Scientist: The target is a bacterial NERD domain-containing protein, possibly just one domain of it: MDRGNHYESAFESYLQNNKICYVAVDEQRRSCLGGEPVKSLDFILYAESGARFVVDVKGRKFPGGPTGKPKKVWECWSTIDDVEGLERWAGMSGPTFQGLLVFIYDIANEVNLPENTEDFWKCRDKRYLARAVLVSDYRAQMRLRSTSWRTVDLPGKVFRSLVKPLRYFLELPEIEEEFETDW

The starting design is a 67-residue minibinder: QDEAAELLIKIIIHDIKFGPNGKPKTRKEMEEAYQQAIKELKANPYFTPSQVRKLVEKLKKKFKELQ

Here is the predicted structure of the unmutated complex.
């Protein structure tokens, strides 16, 4: 299948490499249930603890900003529809399900991350970093970013306080680190 | 046309068939998981009674196909 979204392909590679039990959701199966559209459900993840996650993948470049004018910012925007849709999917799926927004960053070649950076991997000719936040935590602190496009985001300090390596939620081995924003 | 319901049933069926580590459940474990799934659908505040009836019927059909 040709997705055209290299972030979803890279995320699937991460899941396979870490032997995570998952279901990739066919894009053609995203339709209404109960009269309201269910937006952006990309994956379902199954942690060994019994925790379950409905996942929406957000692909971003790092550094952000226009070509030639990079900003050392970890972009974390989403849409109101995606946040609300993912919460509905978690609720419909059952009490063991939580929604995760998974930000997959395409790391520019000139960027050097600490050697022990968790959830940093190569897929094809690109390097990716995964960081995740519970959609409930995101919604509780999100702010309107654009009325016309219905986008939301988190202030940088808030995002850093909430986001974790995806390994944390899946209860995989982790290396202790702090999320850095000054690259 | 009701593709979201089909996806939800797939989610539930996966949980019926497999434990948290992806290992297949025994028949007894699957029957227990199936009864629990019906109970959770009926208790789920996200669904109207009509939606619950449709989902339970779909789940029954899919579960019988596993037997």
């Amino acid at each position: 299948m040709d997705r055209g979204n290299h972030y979803e392909s890279a995320f699937e590679s991460y899941l396979q490499n870490n032997k995570i039990c998952y279901v990739a959701v066919d894009e053609q199966r995203r339709s209404c249930l109960g009269g309201e559209p269910v937006k952006s459900l990309d994956f379902i993840l199954y942690a060994e603890s019994g925790a379950r996650f409905v996942v929406d993948v957000k692909g971003r470049k790092f550094p952000g900003g226009p070509t030639g004018k990079p900003k050392k910012v970890w972009e974390c925007w989403s849409t109101i529809d995606d946040v609300e849709g993912l919460e509905r999917w978690a609720g419909m799926s059952g009490p063991t399900f939580q929604g995760l927004l998974v930000f997959i960053y395409d790391i520019a070649n000139e960027v050097n991350l600490p050697e022990n950076t968790e959830d940093f991997w190569k897929c094809r000719d690109k390097r990716y970093l995964a960081r995740a936040v519970l959609v409930s935590d995101y919604r509780a602190q999100m702010r309107l970013r654009s009325t016309s496009w219905r986008t939301v985001d988190l202030p940088g300090k808030v995002f850093r306080s909430l986001v974790k390596p995806l390994r944390y939620f899946l209860e995989l081995p982790e290396i202790e680190e702090e999320f850095e924003t000054d690259w | 046309q009701d593709e979201a319901a089909e996806l939800l049933i797939k989610i539930i069926i996966h949980d019926i068939k497999f434990g948290p580590n992806g290992k297949p459940k025994t028949r007894k474990e699957m029957e227990e998981a199936y009864q629990q799934a019906i109970k959770e659908l009926k208790a789920n505040p996200y669904f109207t009674p009509s939606q619950v009836r449709k989902l339970v019927e779909k789940l029954k059909k899919k579960f019988k196909e596993l037997q």

How does it sit on the target?

Colleague: Every structure and binding change here is computed, not measured. Along the binder's first helix, Ala4 and Leu7 meet target Trp89, Ile11 rests against target Ile44 and Phe97, and Asp15 forms a salt bridge with target Arg52. The following loop reaches target Glu48. Further on, binder Glu40, Asn44, Tyr46 and Phe47 lie along the target stretch from Arg88 to Pro95.

Scientist: How does D15E change affinity for the target?

Colleague: It is predicted to raise it. Glutamate keeps the salt bridge to target Arg52, and its extra methylene probably supplies the reach to lie against that arginine and target Phe97. Binder Asp2 and Leu8 also gain contacts with target Leu33 and Met92, respectively. This variant becomes the parent, the design that further substitutions build on.

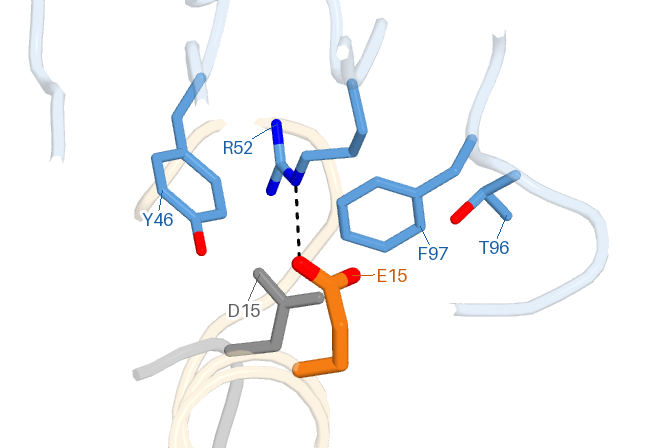
D15E beside target Arg52 and Phe97, with the old side chain gray, the new one orange and target residues blue. These views use one predicted model apiece and draw its polar contacts as dashes; the description keeps to bonds found in a majority of the models.

Scientist: E40K would impair recognition of the target. True?

Colleague: True, and severely, in the prediction. Glu40, on the binder's second helix, touches target Pro95, whereas the lysine variant cannot be placed reliably. The charge is reversed, but a contact with proline doesn't explain such a large loss.

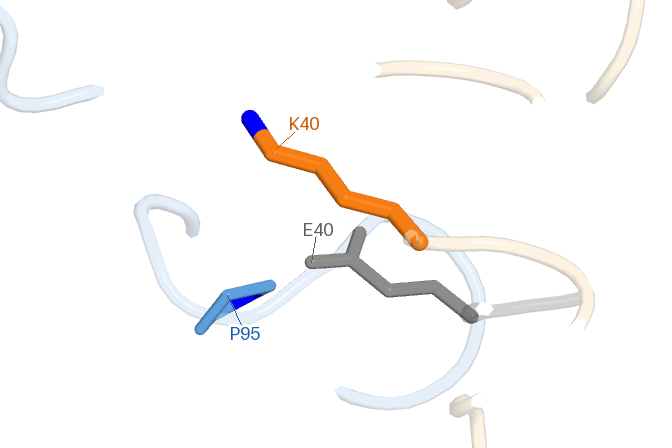
E40K beside target Pro95.

Scientist: True or false: the L8M variant would outperform the parent in binding the target.

Colleague: False, it is expected to underperform. In the first helix, Leu8 touches target Met92. Methionine keeps that and adds target Trp89 and Ser93, while binder Asn44 gains a hydrogen bond to the Met92 backbone. The added contacts don't account for the decline, though ordering a more flexible side chain may carry a cost.

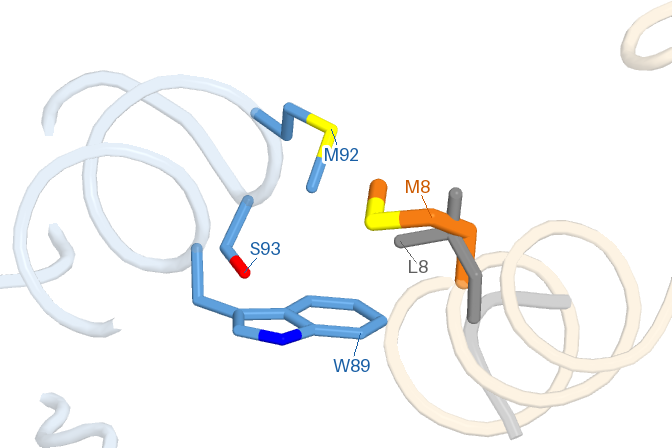
L8M with target Trp89, Met92 and Ser93.

Scientist: Would A5L hurt how this binder sticks to the target?

Colleague: Yes, it's predicted to hurt. Ala5, early in the first helix, only grazes target Cys32 and Leu33. Leucine settles against Leu33, but binder Phe47 loses its own contact there, so the larger side chain may simply displace a useful partner.

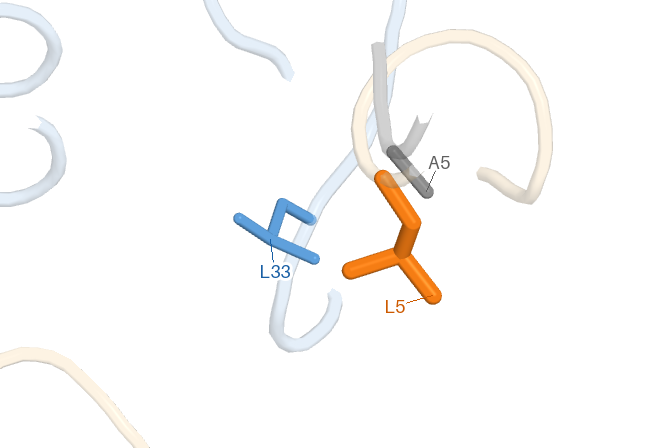
A5L next to target Leu33.

Scientist: Assuming the L7M variant were built, would it beat the parent at binding?

Colleague: Probably not; it is predicted to fall far short. Methionine at this first-helix position touches target Val25 and Trp89 just as leucine does, and binder Ile11 gains a contact with Trp89. These contacts leave the drop unexplained.

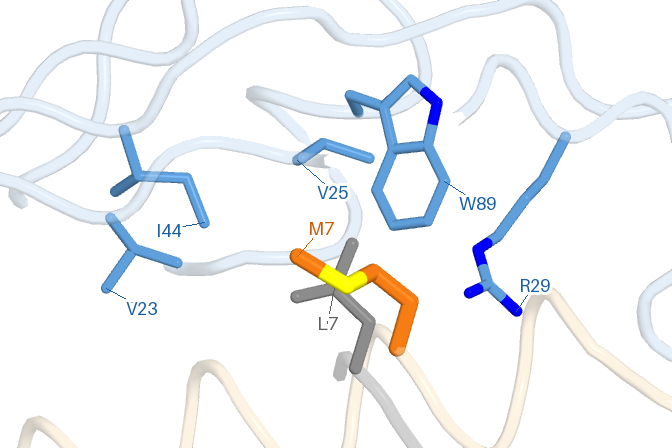
L7M among target Val25, Ile44 and Trp89.

Scientist: How does L7F change affinity?

Colleague: Predicted affinity falls sharply. Leucine fits against target Val25 and Trp89, but with phenylalanine no dependable bound arrangement emerges. A rigid ring may be too bulky for this spot, even though it is hydrophobic. The parent still carries only D15E.

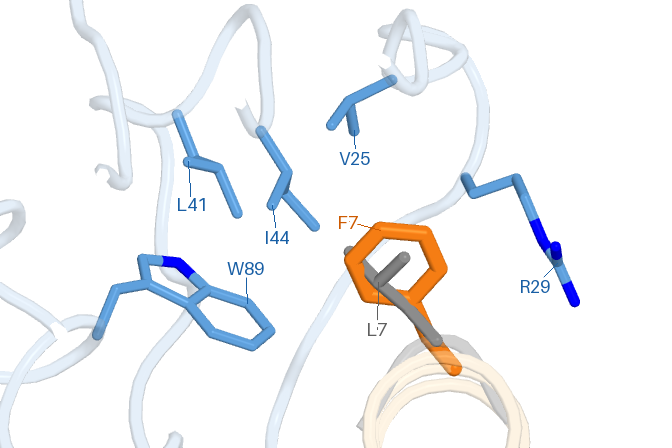
L7F with target Val25, Leu41, Ile44 and Trp89.

Scientist: G22N would impair recognition of the target. True?

Colleague: Not true; modelled recognition improves. Gly22, in the loop after the first helix, has no lasting contact with the target. Asparagine hydrogen-bonds to the backbone of target Tyr46, so its amide plausibly gives the loop an anchor. G22N is carried forward.

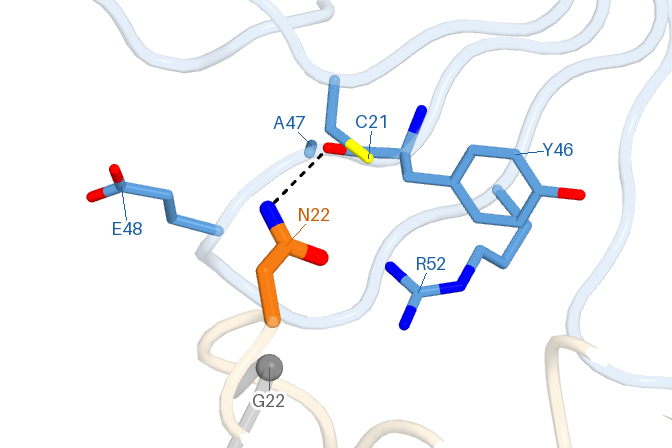
G22N near target Tyr46, Glu48 and Arg52.

Scientist: True or false: N44V would outperform the parent.

Colleague: False, it is computed to do far worse. Binder Asn44, in the loop after the second helix, hydrogen-bonds to the backbone of target Gly91. Valine's side chain cannot make that bond, which may be why the variant's placement becomes uncertain.

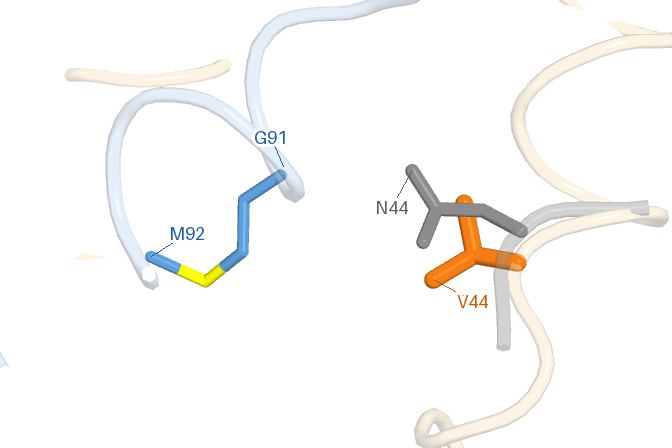
N44V, laid onto the parent's pose, beside target Gly91 and Met92.

Scientist: Would I11E hurt how the binder sticks?

Colleague: Yes, it's predicted to hurt badly. From the middle of the first helix, Ile11 nestles against target Ile44 and Phe97. The glutamate variant has no trustworthy docked position, probably because burying a charge against those nonpolar side chains is costly.

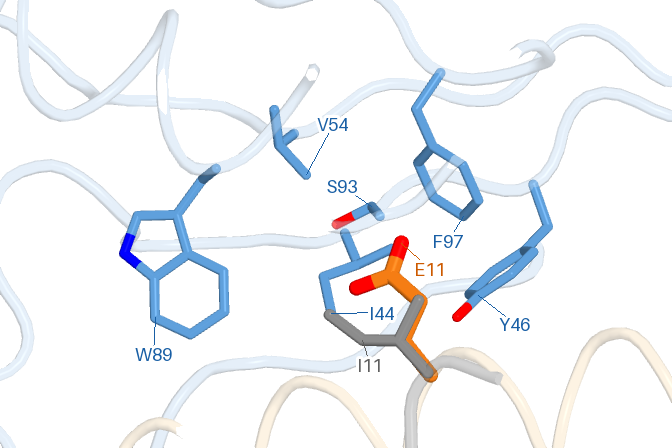
I11E, laid onto the parent's pose, among target Ile44, Trp89 and Phe97.

Scientist: If the E3P variant were built, would it beat the parent?

Colleague: Most likely, yes, by the prediction. Both residues lie against target Arg29, so the contacts offer no explanation. Proline is often tolerated in a helix's first turn, and it might steady the start of the first helix. E3P joins the parent.

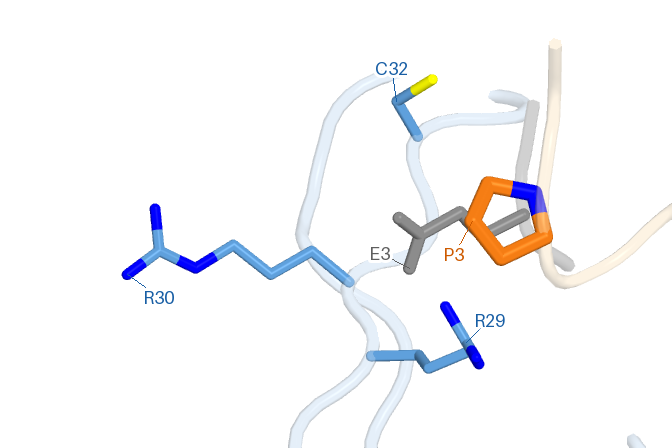
E3P near target Arg29, Arg30 and Cys32.

Scientist: What does N21K do to affinity?

Colleague: It is expected to lower it. Binder Asn21 only brushes target Glu48, while lysine lies against it and their backbones form a hydrogen bond. But the surrounding binder loop loses hydrogen bonds, from Gly19 and Asn22 to target Arg52 and from Pro20 to target Gly50. The local gain seems to cost the loop its wider network.

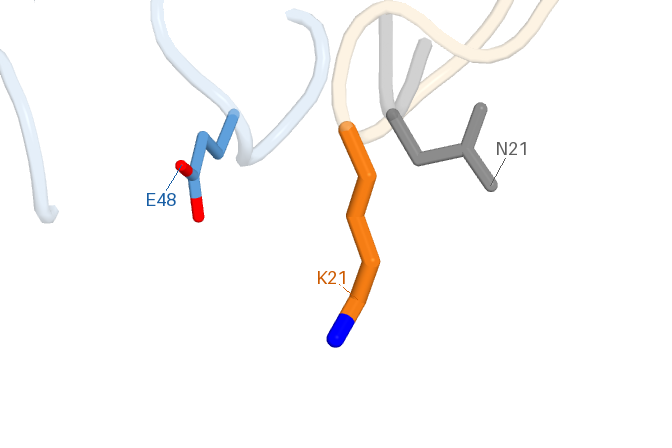
N21K beside target Glu48.

Scientist: Y46K on the binder would impair recognition. True?

Colleague: True, predicted recognition suffers greatly. From the loop after the second helix, this tyrosine covers target Arg88, Gly91 and Met92. Lysine loses Arg88, and binder Asp2 loses target Leu33. A broad ring probably suits the arginine's flank better than another positive charge does.

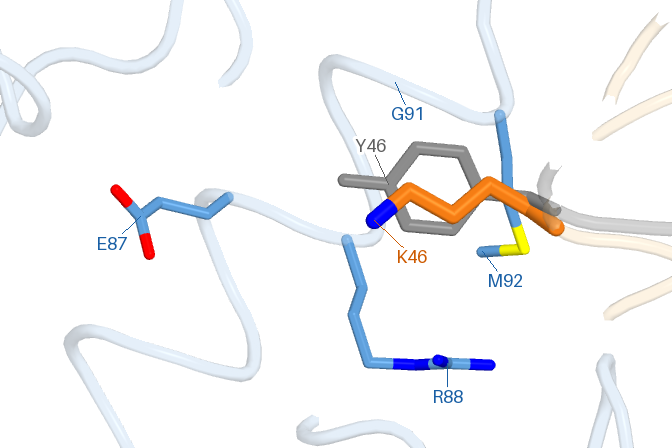
Y46K with target Arg88, Gly91 and Met92.

Scientist: True or false: H14R would outperform the parent in binding.

Colleague: True, it is predicted to, and it is kept. Like histidine, arginine at this first-helix position rests against target Tyr46, but it also brings a positive charge near target Arg52. The contacts don't explain the gain; perhaps the longer side chain fits the ring well enough to outweigh the repulsion.

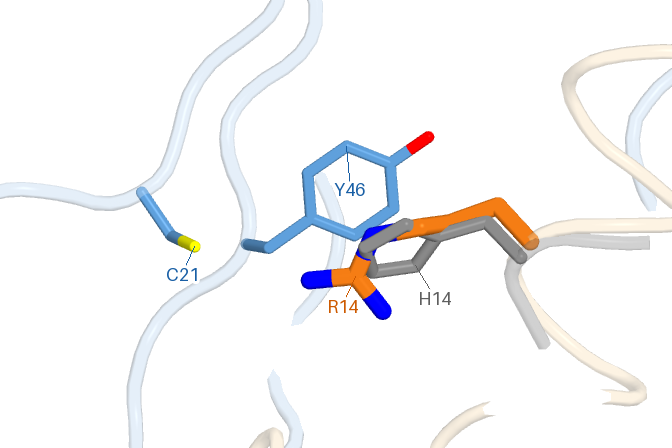
H14R beside target Cys21 and Tyr46.

Scientist: Would E40F hurt the binder's hold on the target?

Colleague: No, the prediction shows no real effect. Phenylalanine keeps the contact with target Pro95 and spreads over Met92, Ser93 and Gly94, while binder Ile11 reaches target Ser93. Position 40 apparently needs no negative charge, although lysine fares badly there. The parent keeps glutamate.

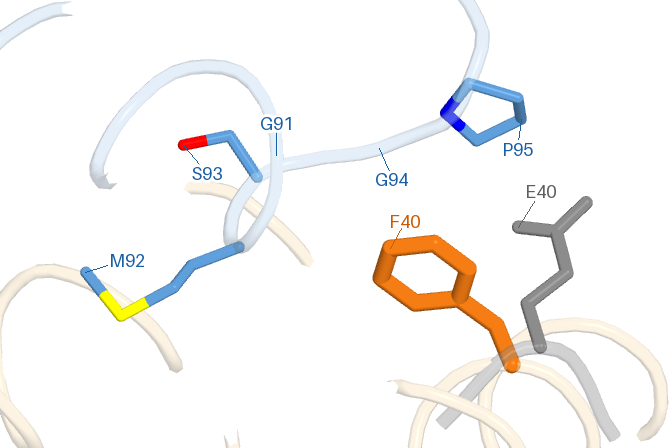
E40F along target Met92, Ser93, Gly94 and Pro95.

Scientist: Assuming the I12Y variant were built, would it beat the parent?

Colleague: Yes, it is expected to. Ile12, in the first helix, makes no consistent target contact. Tyrosine hydrogen-bonds to the backbone of target Met92 and leans on target Ser93, which binder Ile11 now touches too. The ring likely carries its hydroxyl to a backbone group that isoleucine cannot engage. I12Y is carried forward.

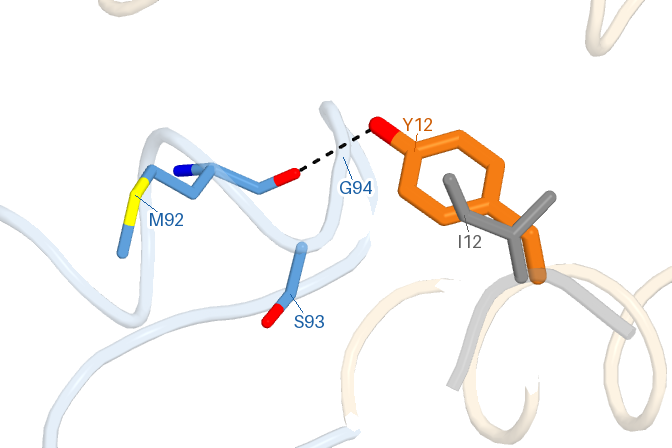
I12Y with target Met92, Ser93 and Gly94.

Scientist: How does L7M change affinity in this newer parent?

Colleague: Predicted affinity stays about the same. Methionine keeps target Val25 and Trp89 and adds Ile44. The same substitution is very damaging in the earlier parent, so its effect seems to depend on the rest of the binder. Leucine stays.

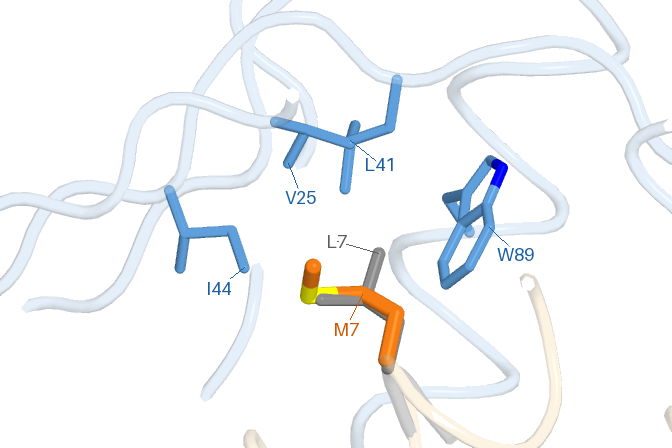
L7M among target Val25, Leu41, Ile44 and Trp89.

Scientist: Y46W on the binder would impair recognition. True?

Colleague: Not true; computed recognition holds steady. Tryptophan keeps target Arg88 and Gly91 and trades Met92 for Glu87, while binder Ala4 gains target Leu33. Set beside the lysine result, this suggests that either aromatic ring can cover the patch. Tyrosine is retained.

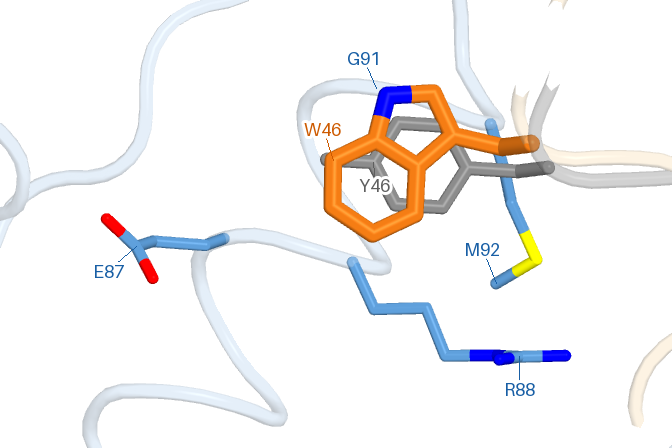
Y46W with target Glu87, Arg88, Gly91 and Met92.

Scientist: Which design comes out best overall?

Colleague: The E3P/I12Y/H14R/D15E/G22N variant, which has a confidently modelled interface and is predicted to bind far better than the starting design: QDPAAELLIKIYIREIKFGPNNKPKTRKEMEEAYQQAIKELKANPYFTPSQVRKLVEKLKKKFKELQ

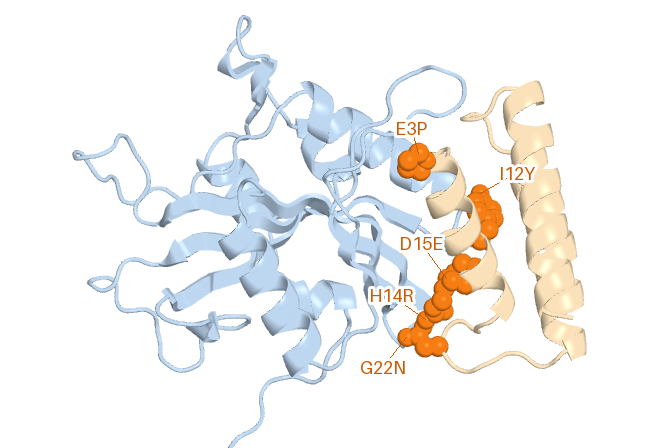
The final complex, with the target pale blue, the binder pale orange and side chains that differ from the start as orange spheres.

Scientist: So what does this target want from a binder?

Colleague: The predictions favor a hydrophobic face on the first helix, with Leu7, Leu8 and Ile11 against target Val25, Ile44, Trp89, Met92 and Phe97. Branched aliphatic side chains suit it, and methionine at best ties with leucine.

Around that face, they favor side chains that hydrogen-bond to the target's backbone: binder Tyr12 to Met92, Asn22 to Tyr46, and Asn44 to Gly91. Target Arg52 is best met by glutamate at binder position 15, together with hydrogen bonds from the following loop. They also favor an aromatic ring at binder position 46 and, for less evident reasons, proline at 3 and arginine at 14.

On the binder, they argue against a negative charge at 11, phenylalanine at 7, valine at 44 and lysine at 40 or 46. They also discourage gaining a contact at the expense of existing ones, as leucine at 5 and lysine at 21 do. Touching more of this target does not by itself improve predicted binding.